Scientist: How does the starting antibody Fv sit on its target, a YCII-related domain-containing protein from Ignavibacteriota? Here are the sequences, numbered sequentially along each chain.

Target: MKQFIIEIIYQAEPEEIAKVRDEHRKYLQTGYEKGLILMSGPQVPQIGGLVVMKGNSMEEIHDFFANDPYNLAGLTKYLYFEFEPVMHQEFMKNWIS

Starting design: VH: DVQLQESGPSLVKPSQTLSLTCSVTGDPKSIKALSWIRKFPGNRLEYMGYVSENGYTNYNPSLKSRISITRDTSKNQYYLDLNSVTTEDTATYYCANFNGDYWGQGTLVTVSA VL: DIVLTQSPATLSVTPGNSVSLSCRASQSVNNQLHWYQQKSHESPRLLIKYESYLASGIPSRFRGRGRGTRFRLSINSVETEDFGMYFCQQSFDPPHTFGGGTKLEIK

Colleague: Structures and outcomes here are all model predictions, which experiments might not bear out. Heavy-chain Tyr50, Ser52, Tyr56 and Phe98 gather around target Leu72, while heavy-chain Asn54 and Tyr56 hydrogen-bond to target Glu23. Light-chain Asn31, Gln32, Lys49, Tyr50 and Tyr53 cover the target helix bearing Glu59, His62 and Asp63, and light-chain Asp93 forms a salt bridge with target Lys77.

Scientist: What does heavy-chain Y50F do?

Colleague: Predicted affinity decreases. This CDR-H2 ring still rests against target Leu72 but loses its hydrogen bond to that residue's backbone, so the hydroxyl probably matters. The starting design remains the incumbent.

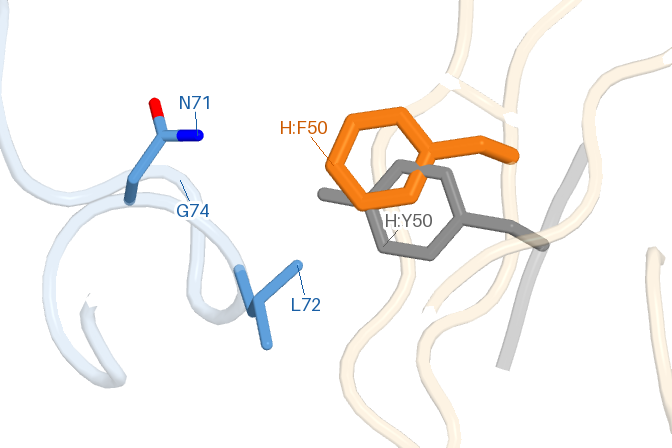
Heavy-chain Y50F near target Asn71, Leu72 and Gly74, with the old side chain gray, the new one orange and target residues blue. Dashes in these pictures mark polar contacts in a single prediction; the description keeps to bonds found in a majority of the models.

Scientist: And heavy-chain S52T, in the same loop?

Colleague: It scores far below the incumbent. Serine lies against target Leu72, but with threonine the complex cannot be placed reliably. The branched side chain may fit poorly, though no contacts are available to confirm that.

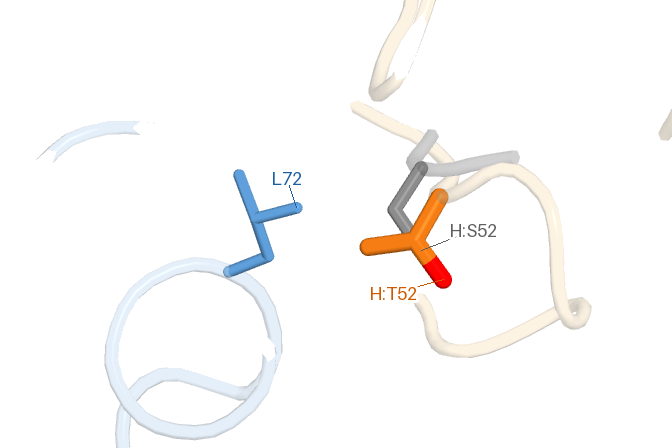
Heavy-chain S52T near target Leu72.

Scientist: How does light-chain Y53D fare?

Colleague: It underperforms in silico. In CDR-L2, tyrosine leans on target Glu59. Aspartate keeps that contact but brings two negative charges together, which likely explains the loss.

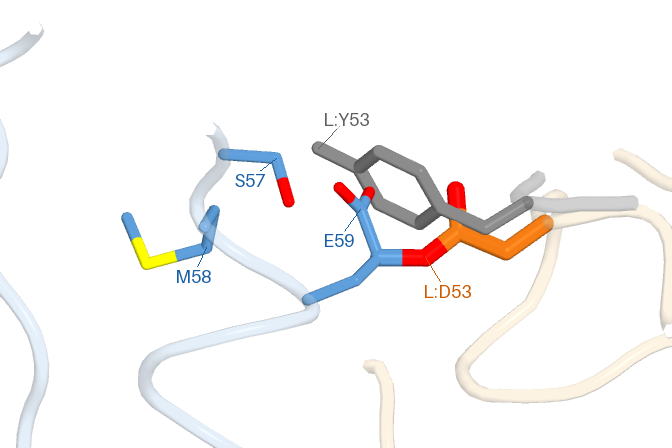
Light-chain Y53D near target Ser57, Met58 and Glu59.

Scientist: What about light-chain Y53F+L54F?

Colleague: Predicted affinity is essentially unchanged, so the incumbent stays. Light-chain Phe53 reaches target Met58 as well as Glu59, while Phe54 only grazes Glu59, where leucine had no consistent contact.

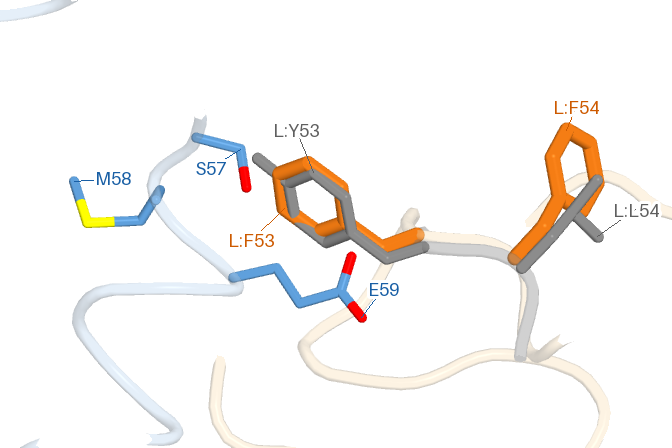
Light-chain Y53F+L54F near target Ser57, Met58 and Glu59.

Scientist: And light-chain Y50G+Y53L?

Colleague: Predicted affinity decreases sharply. Both tyrosines lay against target Glu59, and light-chain Tyr50 also met target His62 and hydrogen-bonded to Asp63. Without them, no dependable binding arrangement emerges. Losing so much aromatic surface is a plausible cause, but the mutations' shares cannot be separated.

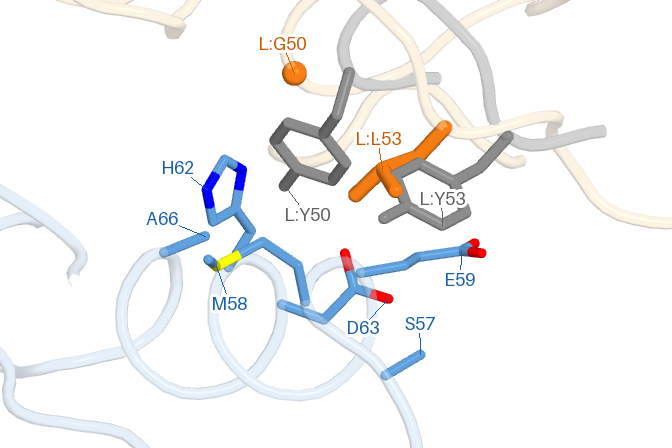
Light-chain Y50G+Y53L near target Ser57, Met58, Glu59, His62, Asp63 and Ala66.

Scientist: What happens with light-chain N31E?

Colleague: It scores above the starting design and becomes the incumbent. This CDR-L1 position trades a hydrogen bond to target His62 for a glancing contact, while neighboring light-chain Asn30 gains a hydrogen bond to the backbone of target Tyr78. The benefit may be indirect, since glutamate's own contact doesn't explain it.

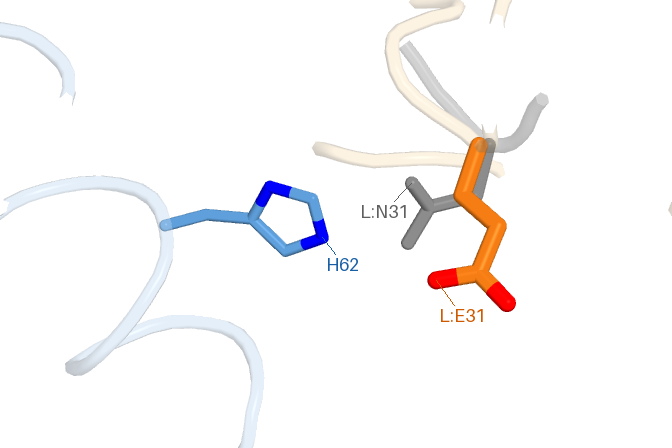
Light-chain N31E near target His62.

Scientist: How about heavy-chain N99G + light-chain Y53F?

Colleague: The pair outperforms the incumbent in silico, and both carry forward. In CDR-H3, asparagine only brushed target Asp63, Ala66 and Asn67, and glycine makes no lasting contact. Light-chain Phe53 again adds target Met58. Shedding a poorly engaged polar group may help, especially as Y53F belonged to a neutral pair earlier, but neither mutation is isolated.

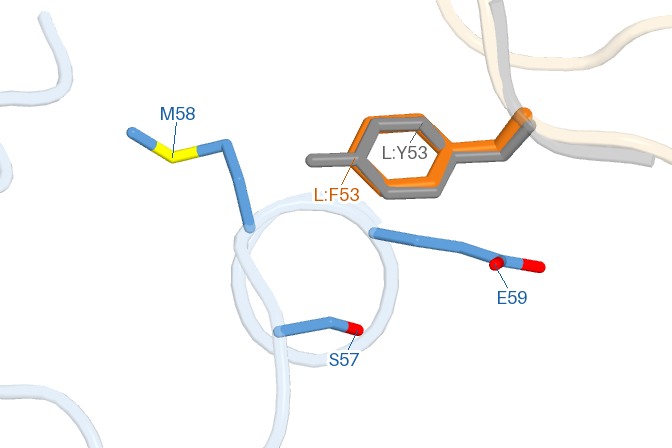
Light-chain Y53F near target Ser57, Met58 and Glu59.

Scientist: What does light-chain Y50Q do?

Colleague: It scores far below the incumbent. Glutamine keeps target His62 but gives up Glu59 and Asp63, suggesting that a flexible amide cannot replace the ring. Light-chain Glu31 settles against His62, but heavy-chain Phe98 loses target Ala66 and light-chain Asn30 loses its backbone bond.

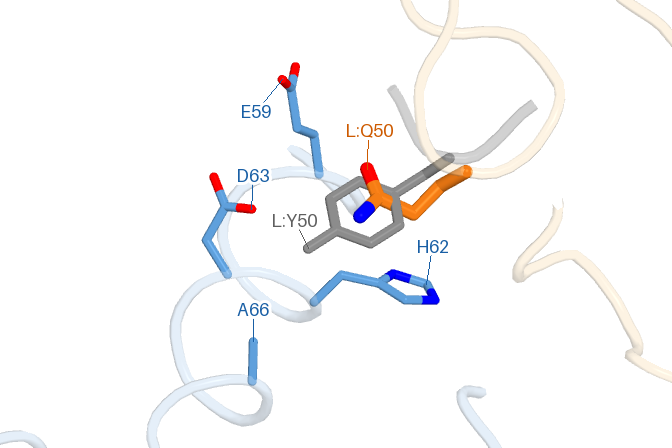
Light-chain Y50Q near target Glu59, His62, Asp63 and Ala66.

Scientist: And light-chain P94R?

Colleague: Predicted affinity increases, making this the incumbent. Proline in CDR-L3 had no regular target contact. Arginine reaches target Gly74 and hydrogen-bonds to both the side chain and backbone of Asn71, so its length and hydrogen-bond donors appear well suited here. Heavy-chain Tyr50 also gains a bond to that backbone, and light-chain Gln32 replaces Asn30 in bonding to target Tyr78, although a few other contacts loosen.

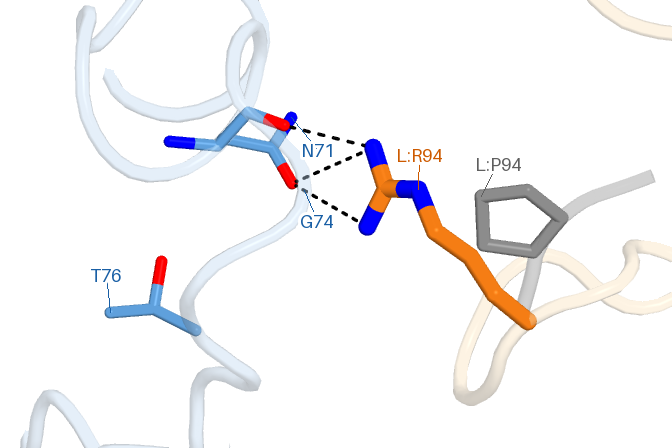
Light-chain P94R near target Asn71, Gly74 and Thr76.

Scientist: What comes of heavy-chain Y56F + light-chain F53R?

Colleague: The design underperforms badly in silico. Heavy-chain Phe56 keeps its nonpolar neighbors and adds target Pro69, but loses the hydrogen bond to Glu23. Light-chain Arg53 touches target Glu59 without forming a salt bridge and loses Met58. Nearby light-chain contacts with target Glu59, His62 and Asp63 also disappear. Either mutation could be responsible.

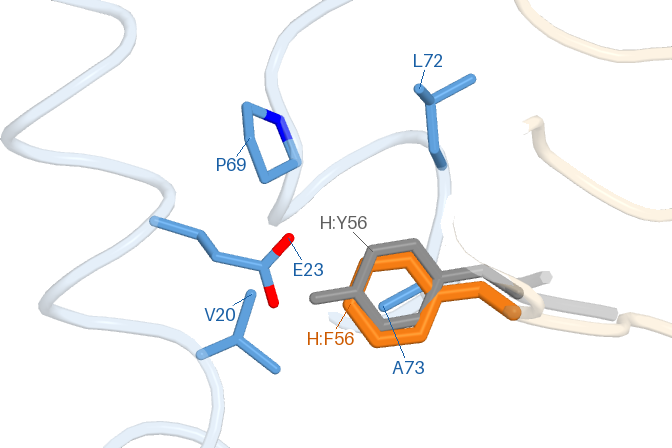
Heavy-chain Y56F near target Val20, Glu23, Pro69, Leu72 and Ala73.

Scientist: How does heavy-chain S52W compare?

Colleague: It scores below the incumbent. Tryptophan extends beyond target Leu72 to Val20, Pro69 and Ala73, but heavy-chain Tyr56 loses target Glu23 and heavy-chain Lys32 loses target Asn67. The bulky ring seems to gain contacts at its neighbors' expense.

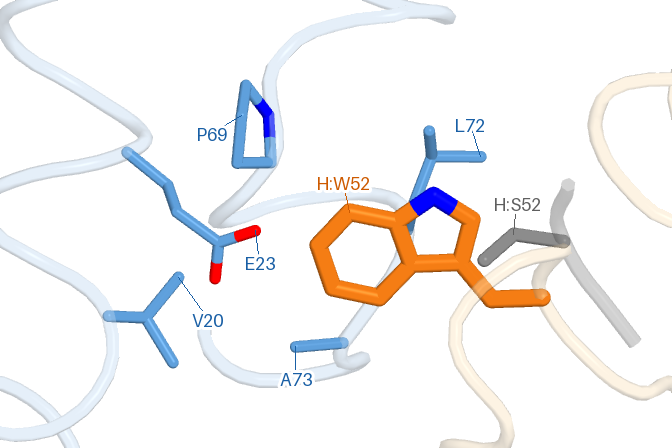
Heavy-chain S52W near target Val20, Glu23, Pro69, Leu72 and Ala73.

Scientist: And heavy-chain S52A+G55S?

Colleague: It scores level with the incumbent and is not kept. Alanine meets target Leu72 as serine did, and neither glycine nor serine at heavy-chain position 55 engages the target. Position 52 apparently needs a small, unbranched side chain more than a hydroxyl.

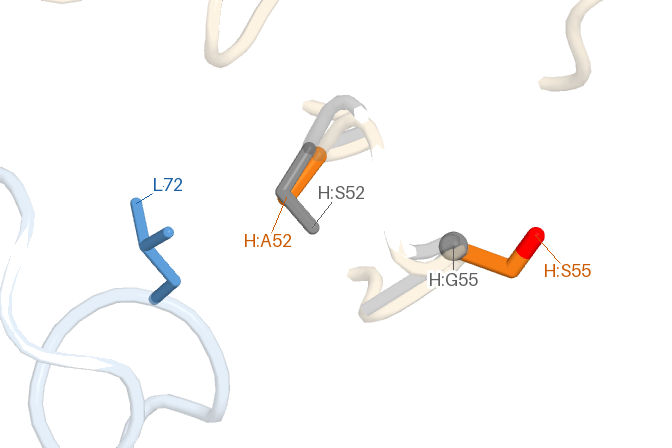
Heavy-chain S52A+G55S near target Leu72.

Scientist: What about light-chain Y50H?

Colleague: Predicted affinity holds about steady, so tyrosine stays. Histidine retains target His62 and hydrogen-bonds to Glu59 instead of Asp63, while light-chain Lys49 loses its salt bridge to Asp63. Set against glutamine, this suggests that a flat ring matters more than bonding to Asp63.

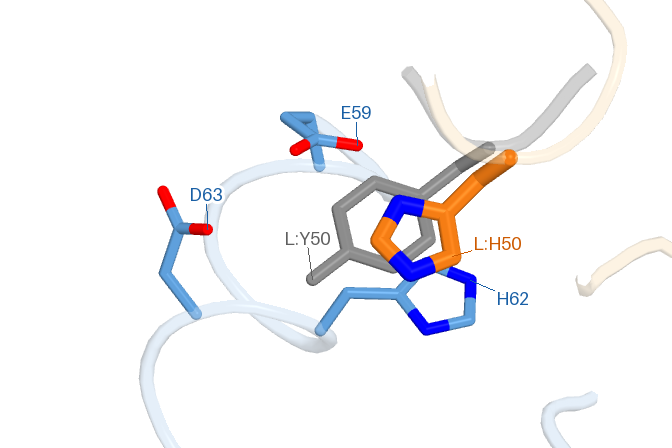
Light-chain Y50H near target Glu59, His62 and Asp63.

Scientist: How does heavy-chain N58V + light-chain N30Q do?

Colleague: It outperforms the incumbent in silico and takes its place. Heavy-chain Val58 skims target Leu72 and Ala73 besides the Gly74 that asparagine brushed. Light-chain Gln30, longer than asparagine, sits more firmly against target Leu79 and hydrogen-bonds to the backbone of Tyr80. Light-chain Gln32, Phe53 and Arg94 gain target Tyr80, Ser57 and Thr76 respectively, while the bonds to Asp63 and the Asn67 contact go. A closer fit along the target strand may help, but the credit belongs to the pair.

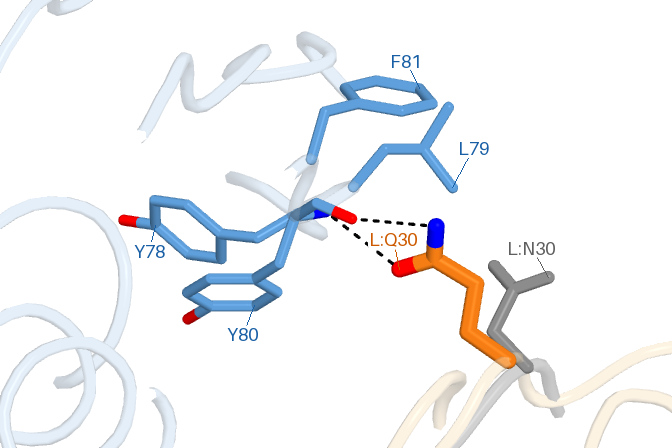
Light-chain N30Q near target Tyr78, Leu79, Tyr80 and Phe81.

Scientist: And light-chain Q30S+F53Y?

Colleague: It scores about the same, leaving the incumbent in place. Serine loses the backbone bond to target Tyr80 and hardly reaches Leu79, while tyrosine keeps Met58 and Glu59 but loses Ser57. Those lost contacts may be dispensable, unless the two mutations offset each other.

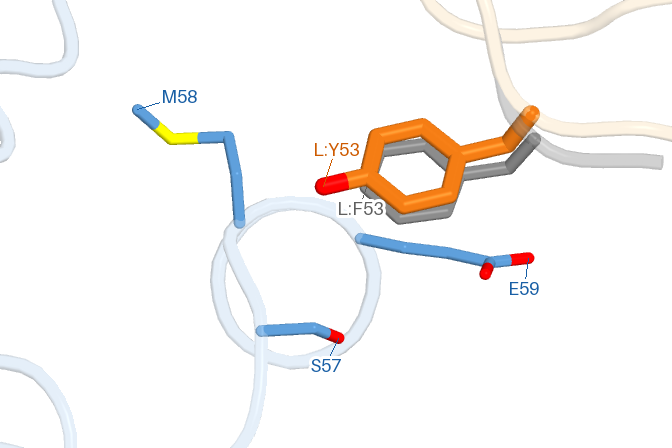
Light-chain F53Y near target Ser57, Met58 and Glu59.

Scientist: Which design is best overall?

Colleague: The one carrying heavy-chain N58V+N99G and light-chain N30Q+N31E+Y53F+P94R. It scores far above the start, with a confidently modelled interface.

Final design: VH: DVQLQESGPSLVKPSQTLSLTCSVTGDPKSIKALSWIRKFPGNRLEYMGYVSENGYTVYNPSLKSRISITRDTSKNQYYLDLNSVTTEDTATYYCANFGGDYWGQGTLVTVSA VL: DIVLTQSPATLSVTPGNSVSLSCRASQSVQEQLHWYQQKSHESPRLLIKYESFLASGIPSRFRGRGRGTRFRLSINSVETEDFGMYFCQQSFDRPHTFGGGTKLEIK

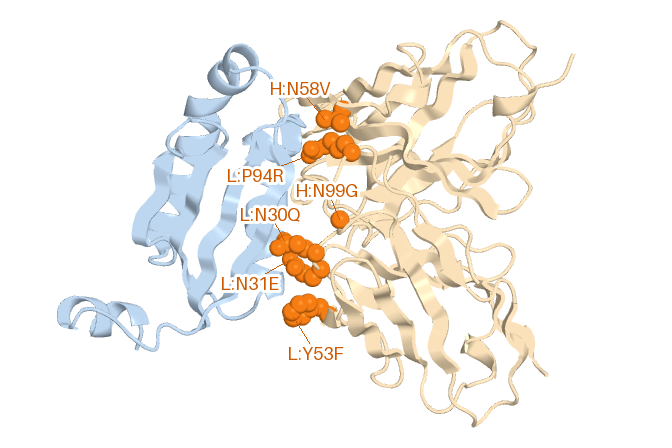
The whole final complex, with the target pale blue, the binder pale orange and side chains that differ from the start as orange spheres.

Scientist: So what does this target want from a binder?

Colleague: Around target Leu72, the predictions favor heavy-chain Tyr50 with its backbone-bonding hydroxyl and a small, unbranched heavy-chain residue 52. Heavy-chain Tyr56 bonding to target Glu23 looks worth keeping, though that evidence is less direct. Over target Glu59 and His62, they favor rings: tyrosine or histidine at light-chain 50, and phenylalanine or tyrosine at light-chain 53. They also favor light-chain Glu31 beside target His62 and light-chain Arg94 donating hydrogen bonds around target Asn71. Heavy-chain Val58 and Gly99 and light-chain Gln30 are supported only in combination.

The predictions argue against threonine or tryptophan at heavy-chain 52, removing the ring at light-chain 50, and placing a negative charge at light-chain 53 beside target Glu59.